Editing a minibinder against a 4-fold beta flower protein

The target was a 4-fold beta flower domain-containing protein from Cytophagales.

Target sequence: MNRIVFTLLMLLGVGYFATTQAQSEKEKTIFDKNGEARGYLAEDNNIYLFTGEAVAYLTNSRQTNFKNVFGMNGDHLGWYTDGIFFNHQQKVVGFFEDAPNVTAQASLLIPDKYPKQPVFRRMAKPAPLKILTKPFGIFKWSSLEAFLRSGMR

Starting binder sequence: MSLAEREAALVRALLRVRDANAEARERYAEGSPEEGQRIWEVEVPEIREVRERLRRRLREVRRARAAQ

Structure prediction before any mutation:
Amino acid sequence: MNRIVFTLLMLLGVGYFATTQAQSEKEKTIFDKNGEARGYLAEDNNIYLFTGEAVAYLTNSRQTNFKNVFGMNGDHLGWYTDGIFFNHQQKVVGFFEDAPNVTAQASLLIPDKYPKQPVFRRMAKPAPLKILTKPFGIFKWSSLEAFLRSGMR
Amino acid sequence: MSLAEREAALVRALLRVRDANAEARERYAEGSPEEGQRIWEVEVPEIREVRERLRRRLREVRRARAAQ
């Protein structure tokens, strides 16, 4: 029995999934060092809190494997690559659950999403001009909550 | 089935899905090109769909228990 069949049998074992919609999976939850869900990336490239407030957004950078993370206030907050978010001090602040090489465990529980609020982005300030390398090895961590809060207003 | 029993079953299912995902990622990291592409394009997305459904259900059950 292959892994796909096993996964489907687990669904049937909980008797739950006659109505499941694939579209909800397109939004990706961002977890902090402790595995707590603090926000999510939507298809519009905005990062939302579970309250529905947009606090940051992604843009392309000079290095095609990295994206810039800007706050809604226009400040550059850090970068995204390969399922991880990191700040100007090269510390990882958050991860998508499926990110490679992340040892932190995502919480089994994710909060409900309140309806999205209107989005207003301030003009982005210039991104730092430097050659980037992603964090590697044993990560040094910083607060995802503080990272996202610094982009509000 | 009671809400407590339902919650426990969902937690066990999520733990099995987590283990299945970790195993799929290990097989991907081992570098079989054909298996790796199938794992990434088919198996991982299917595991993700199951996980998200189970999380939604777990959240609903926990909310119902909190209302008792």

All structures and binding outcomes here were predicted from models of the complex, not measured.

1. The binder bearing R18→Q was predicted to stick to the target less well than the starting sequence, which remained the working design. In the binder's first helix, R18 had rested against target Q105. Glutamine is shorter and uncharged, so the loss of reach or charge may have mattered, but the model could not place this variant reliably.

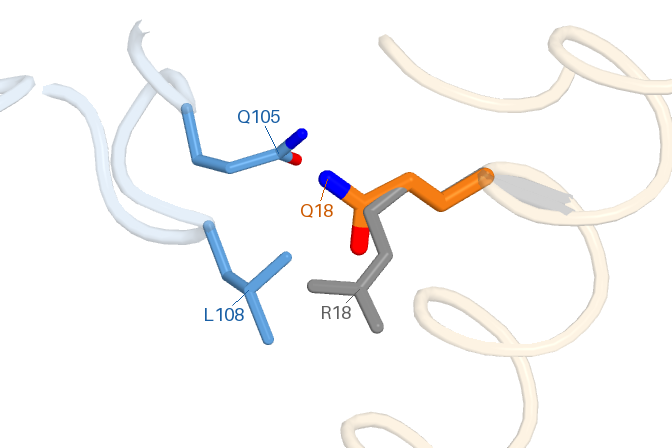
R18→Q overlaid on the earlier pose near target Q105 and L108, with the old side chain in gray, the new one in orange and target residues in blue. Only one of the repeated predictions is pictured each time, with dashes for its possible hydrogen bonds; the description keeps to bonds found in a majority of the models.

2. For the R18→Q/V42→I variant, binding was expected to be weaker than the working design's. Binder V42, in the second helix, had no lasting contact with the target, and enlarging it slightly did not make up for replacing the arginine beside target Q105. No dependable binding arrangement emerged, and neither edit was kept.

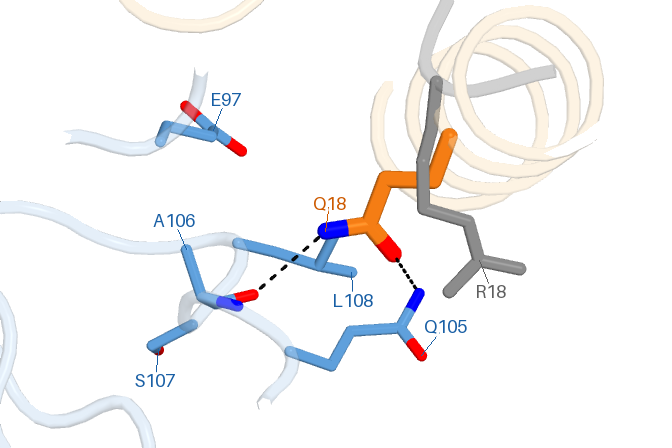
R18→Q with target E97, Q105, A106, S107 and L108.

3. With R25→K/V44→L, the binder outperformed the working design in the prediction. In the first helix, R25 had hydrogen-bonded to the backbone of target D98 and A99. The binder shifted, and K25 bonded to the backbone of target E97, A99 and V102 while lying against D98 and P100. Lysine's compact charged tip suits a loop that offers backbone oxygens. In the second helix, the longer L44 reached target D98, where valine had made no steady contact.

Elsewhere, binder N21 gained a hydrogen bond to the backbone of target E97, and binder Y28 met target P100. Binder R51 lost its salt bridge to target D98, and binder R48 came near the similarly charged target K28. Neither edit could be credited alone, and both entered the working design.

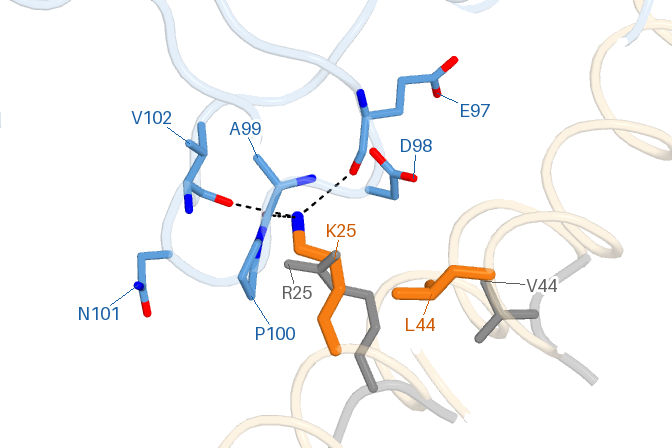
R25→K/V44→L beside the target loop from E97 to V102.

4. Checked in silico, K25→F looked like a large downgrade and was dropped. The variant had no trustworthy placement on the target. A phenylalanine side chain cannot donate the hydrogen bonds that lysine had made to the backbone of target E97, A99 and V102, which suggested that this loop needed a polar partner more than extra hydrophobic bulk.

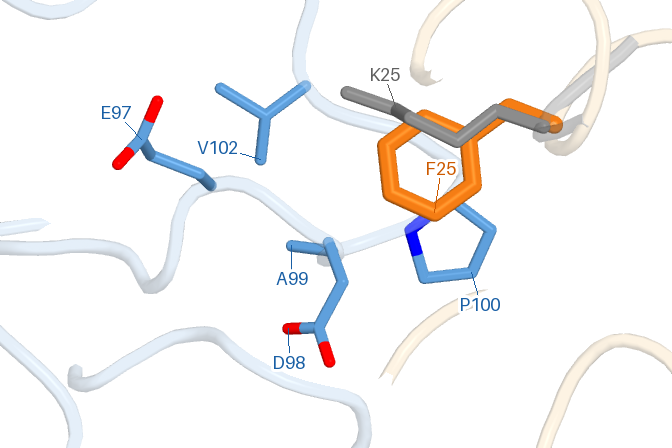
K25→F overlaid on the earlier pose, with target E97, D98, A99, P100 and V102.

5. The binder bearing R63→F was predicted to stick about as well as the working design. Near the end of the second helix, R63 had formed a salt bridge with target D112, whereas phenylalanine found no steady partner. That bridge seemed dispensable, perhaps because binder R59 also paired with D112. The working design kept R63.

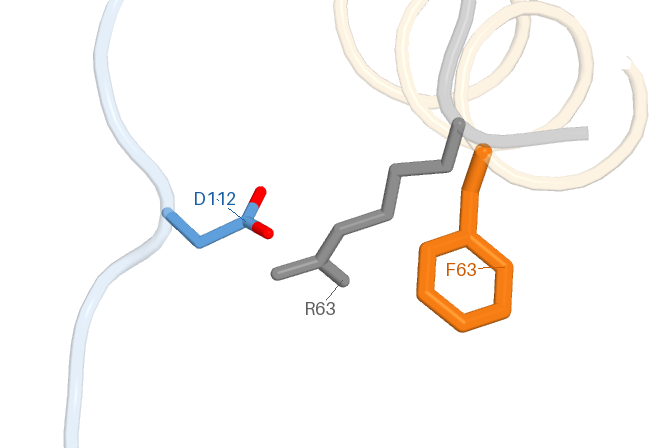
R63→F with target D112.

6. For the R55→W variant, expected binding was far weaker than the working design's. From the second helix, R55 had formed a salt bridge with target E97, hydrogen-bonded to the backbone of target S107 and L108, and leaned on L108 and I110. Tryptophan's rigid, neutral ring probably could not reproduce that combination. The model found no convincing fit, and R55 stayed.

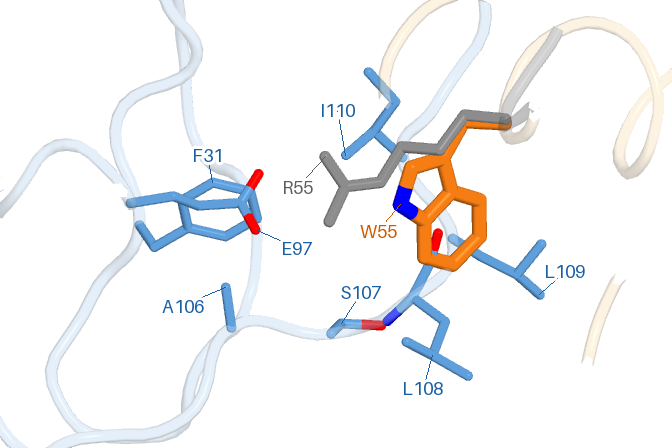
R55→W overlaid on the earlier pose, with target F31, E97 and A106 through I110.

7. Assessed computationally, L14→D underperformed the working design by a wide margin and was discarded. L14, in the first helix, had only grazed target L108, and the variant could not be placed with confidence, so the contacts did not explain a loss this large. Aspartate may have weakened the helix or put a charge in hydrophobic surroundings.

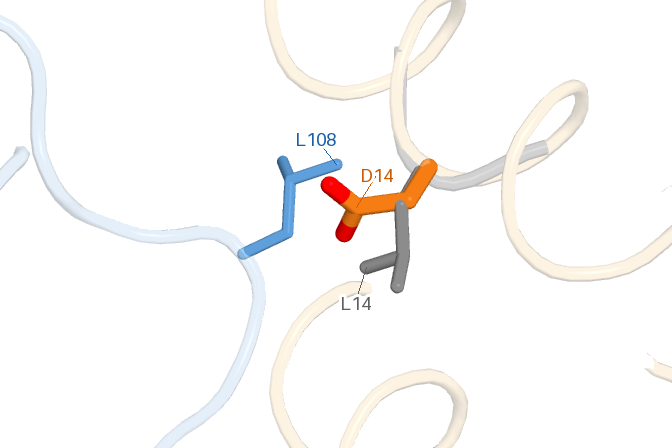
L14→D overlaid on the earlier pose near target L108.

8. In silico, R51→H looked like a steep downgrade. R51, in the second helix, had lain against target E97 and formed a salt bridge with it, while the histidine variant's position was uncertain. Histidine both removes most of the charge and brings a stiff ring close to the helix, so this result could not separate charge from shape. The edit was not kept.

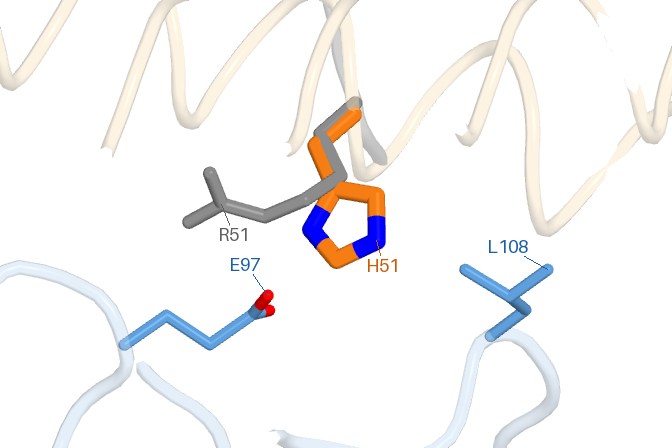
R51→H overlaid on the earlier pose, with target E97 and L108.

9. The binder bearing R56→P was predicted to hold on about as well as the working design. The salt bridge from R56, in the second helix, to target E25 disappeared, and proline made no lasting contact. Proline usually disrupts a helix, but the binder shifted and its R57 met target F17, which may have offset the cost. The working design stayed unchanged.

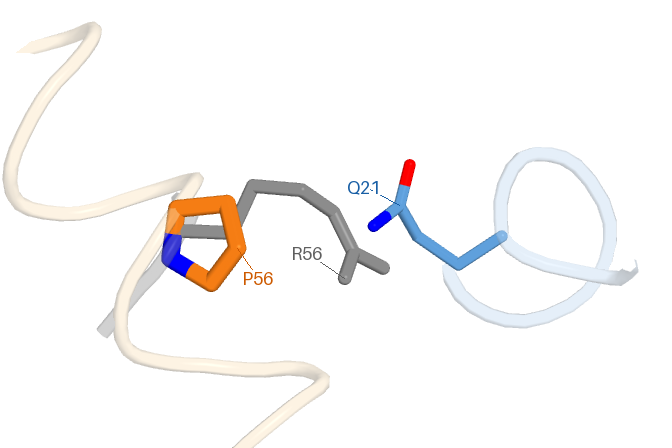
R56→P near target Q21, with the old binder overlaid on the new pose.

10. For the E52→R variant, binding was expected to be far weaker than the working design's. E52, in the second helix, had sat close to the likewise negative target E97, so reversing its charge might have seemed helpful. Yet no reliable complex emerged, and the contacts did not reveal why. Another arginine may have crowded a helix already rich in positive charge. E52 was retained.

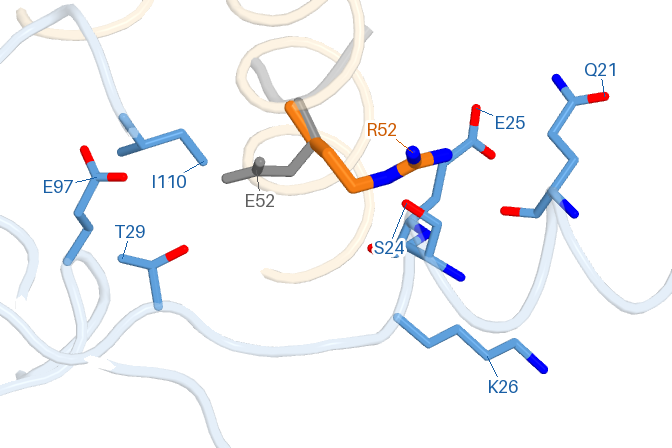
E52→R overlaid on the earlier pose, with target residues including E25, K26, T29 and E97.

11. With W40→K, the binder far outperformed the working design in the prediction. In the second helix, W40 had rested on target P100. Lysine preserved that contact and added a salt bridge to target D82, probably helping because it combines a hydrocarbon stem with a positive tip. Binder L44 also gained contact with target P100 and binder R48 settled against target D98, while binder K25 lost its packing against D98. The edit joined the working design.

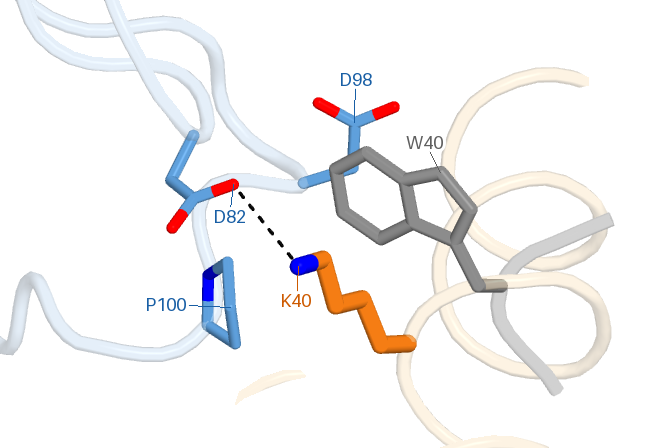
W40→K with target D82, D98 and P100.

12. Checked in silico, R51→A looked like a large upgrade and was carried forward. Alanine gave up the salt bridge to target E97 and only brushed that residue, but binder E52 gained a hydrogen bond to target T29, and binder R53 came to rest on target E25. A small, helix-friendly side chain may have let its neighbors fit better. That would also fit the poor prediction for histidine, which gave up the charge while remaining bulky.

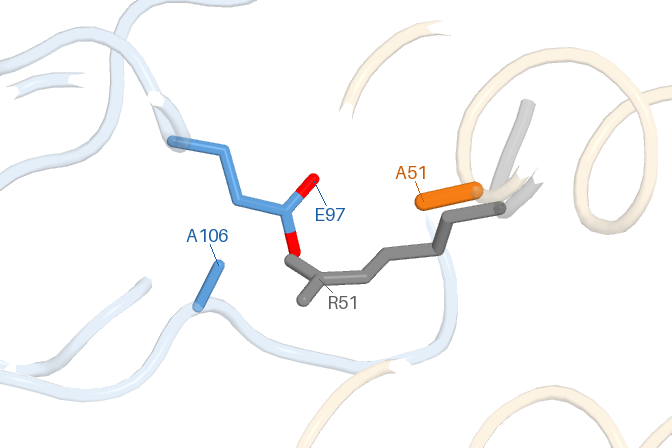
R51→A with target E97 and A106.

13. The binder bearing R18→N/Y28→F was predicted to stick far less well than the working design. In the first helix, R18 had lain along target Q105 and L108, and Y28 against target P100. The variant bound in a different arrangement, with N18 hydrogen-bonding to the backbone of target L108 and touching L109, while F28 had no steady partner. The loss echoed the earlier shortening of R18, though either edit could have contributed. Both were dropped.

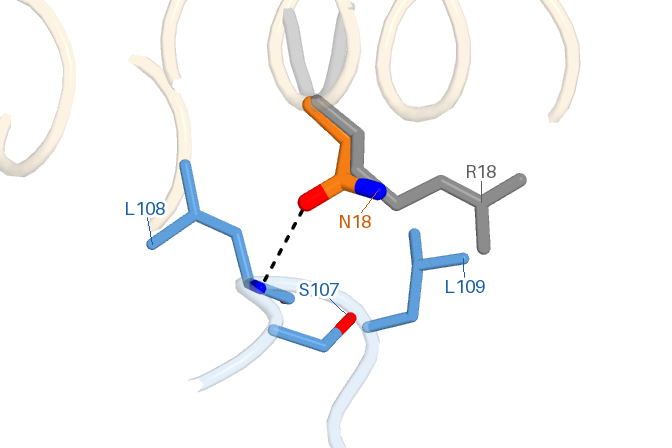
R18→N near target S107, L108 and L109, with the old binder overlaid on the new pose.

14. For the R56→V variant, expected binding was on par with the working design's. Binder R56 had touched target Q21 and E25, forming a salt bridge with the latter, and valine kept only the Q21 contact. As with proline, the bridge appeared to matter little, as is often true of charge pairs exposed to water. The edit was not adopted.

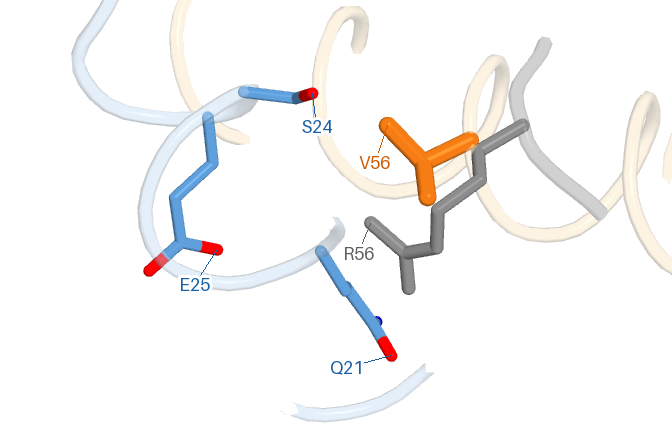
R56→V with target Q21, S24 and E25.

15. Assessed in the model, R55→S fell far short of the working design and was set aside. Serine only skimmed target S107, losing arginine's links to target E97, L108 and I110. As the binder shifted, its R53 left target E25, and its L58 and R62 came away from target L109. Arginine therefore seemed to anchor this whole stretch of helix.

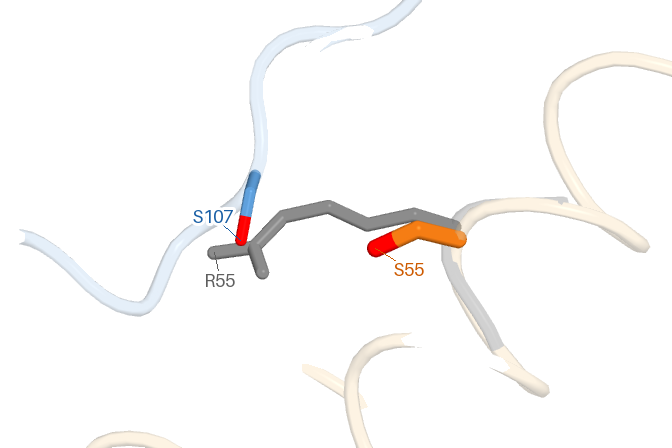
R55→S near target S107, with the old binder overlaid on the new pose.

16. In silico, P45→R/R55→F looked like a major downgrade, and neither edit was kept. The variant's placement was unresolved. In the second helix, P45 had made only glancing contact with target D98, whereas R55 had tied target E97 to the loop around L108. Given the tryptophan and serine results, losing R55 was the likelier cause, although P45→R was never tested alone.

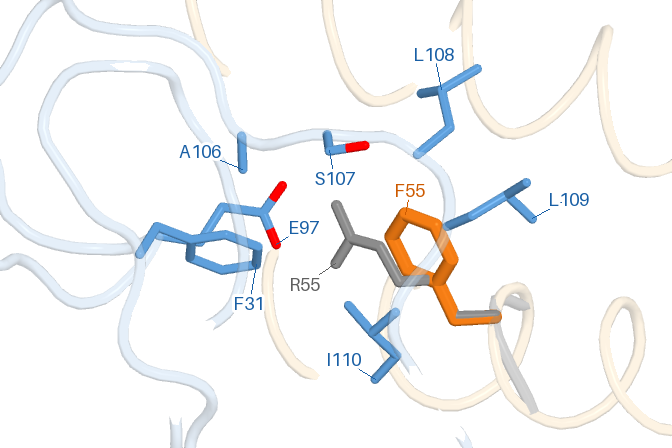
R55→F overlaid on the earlier pose, with target F31, E97 and A106 through I110.

17. The binder bearing K25→R/A51→R was predicted to stick far less well than the working design. R25 kept the backbone bonds to target E97, A99 and V102, added one to A104, and leaned on V102 instead of P100. Binder R51 regained its salt bridge to target E97, and binder Y28 met target N101. However, binder E52 lost its bond to target T29, and binder R55 no longer packed against target L108. Since R51→A had helped greatly on its own, undoing it probably explained much of the loss. Neither edit was kept.

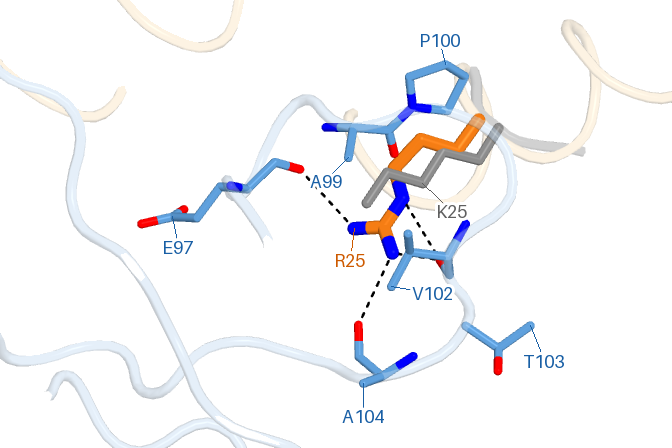
K25→R with target E97, A99, P100, V102, T103 and A104.

The best design overall carried R25→K/W40→K/V44→L/R51→A. It was predicted to bind far better than the starting sequence, and its interface was modeled with confidence.

Final binder sequence: MSLAEREAALVRALLRVRDANAEAKERYAEGSPEEGQRIKEVELPEIREVAERLRRRLREVRRARAAQ

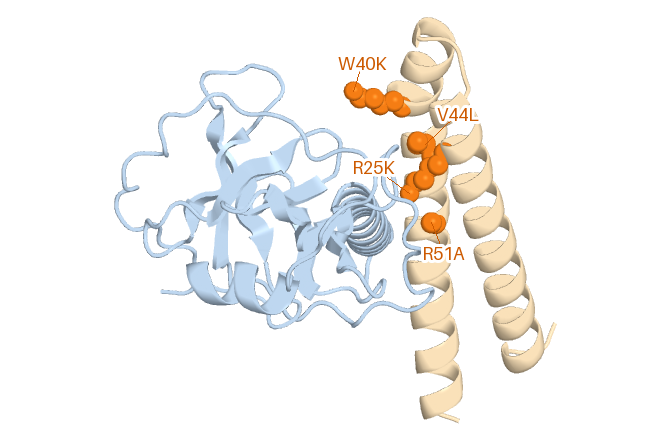
The whole final complex, with the target in pale blue, the binder in pale orange and side chains that differ from the start as orange spheres.

The predictions favored a binder that gripped the target's loops with long, positive side chains. Binder R55 was the clearest case, combining a salt bridge to target E97 with backbone bonds and packing along target S107 to I110. Around target P100, the favored set was binder K25 for backbone hydrogen bonds, K40 to reach target D82, and L44 for packing, although K25 and L44 arrived together. Near target L108, the predictions preferred keeping binder R18 and the hydrophobic L14.

More positive charge was not always better in the models. Binder position 51 did best with a small alanine, and position 52 preferred glutamate, which ultimately bonded to target T29. The salt bridges from binder R56 and R63 could each be lost at little predicted cost. The predictions argued against aromatic or short replacements at binder position 55, phenylalanine at 25, shortening at 18, aspartate at 14, bulk at 51 and arginine at 52.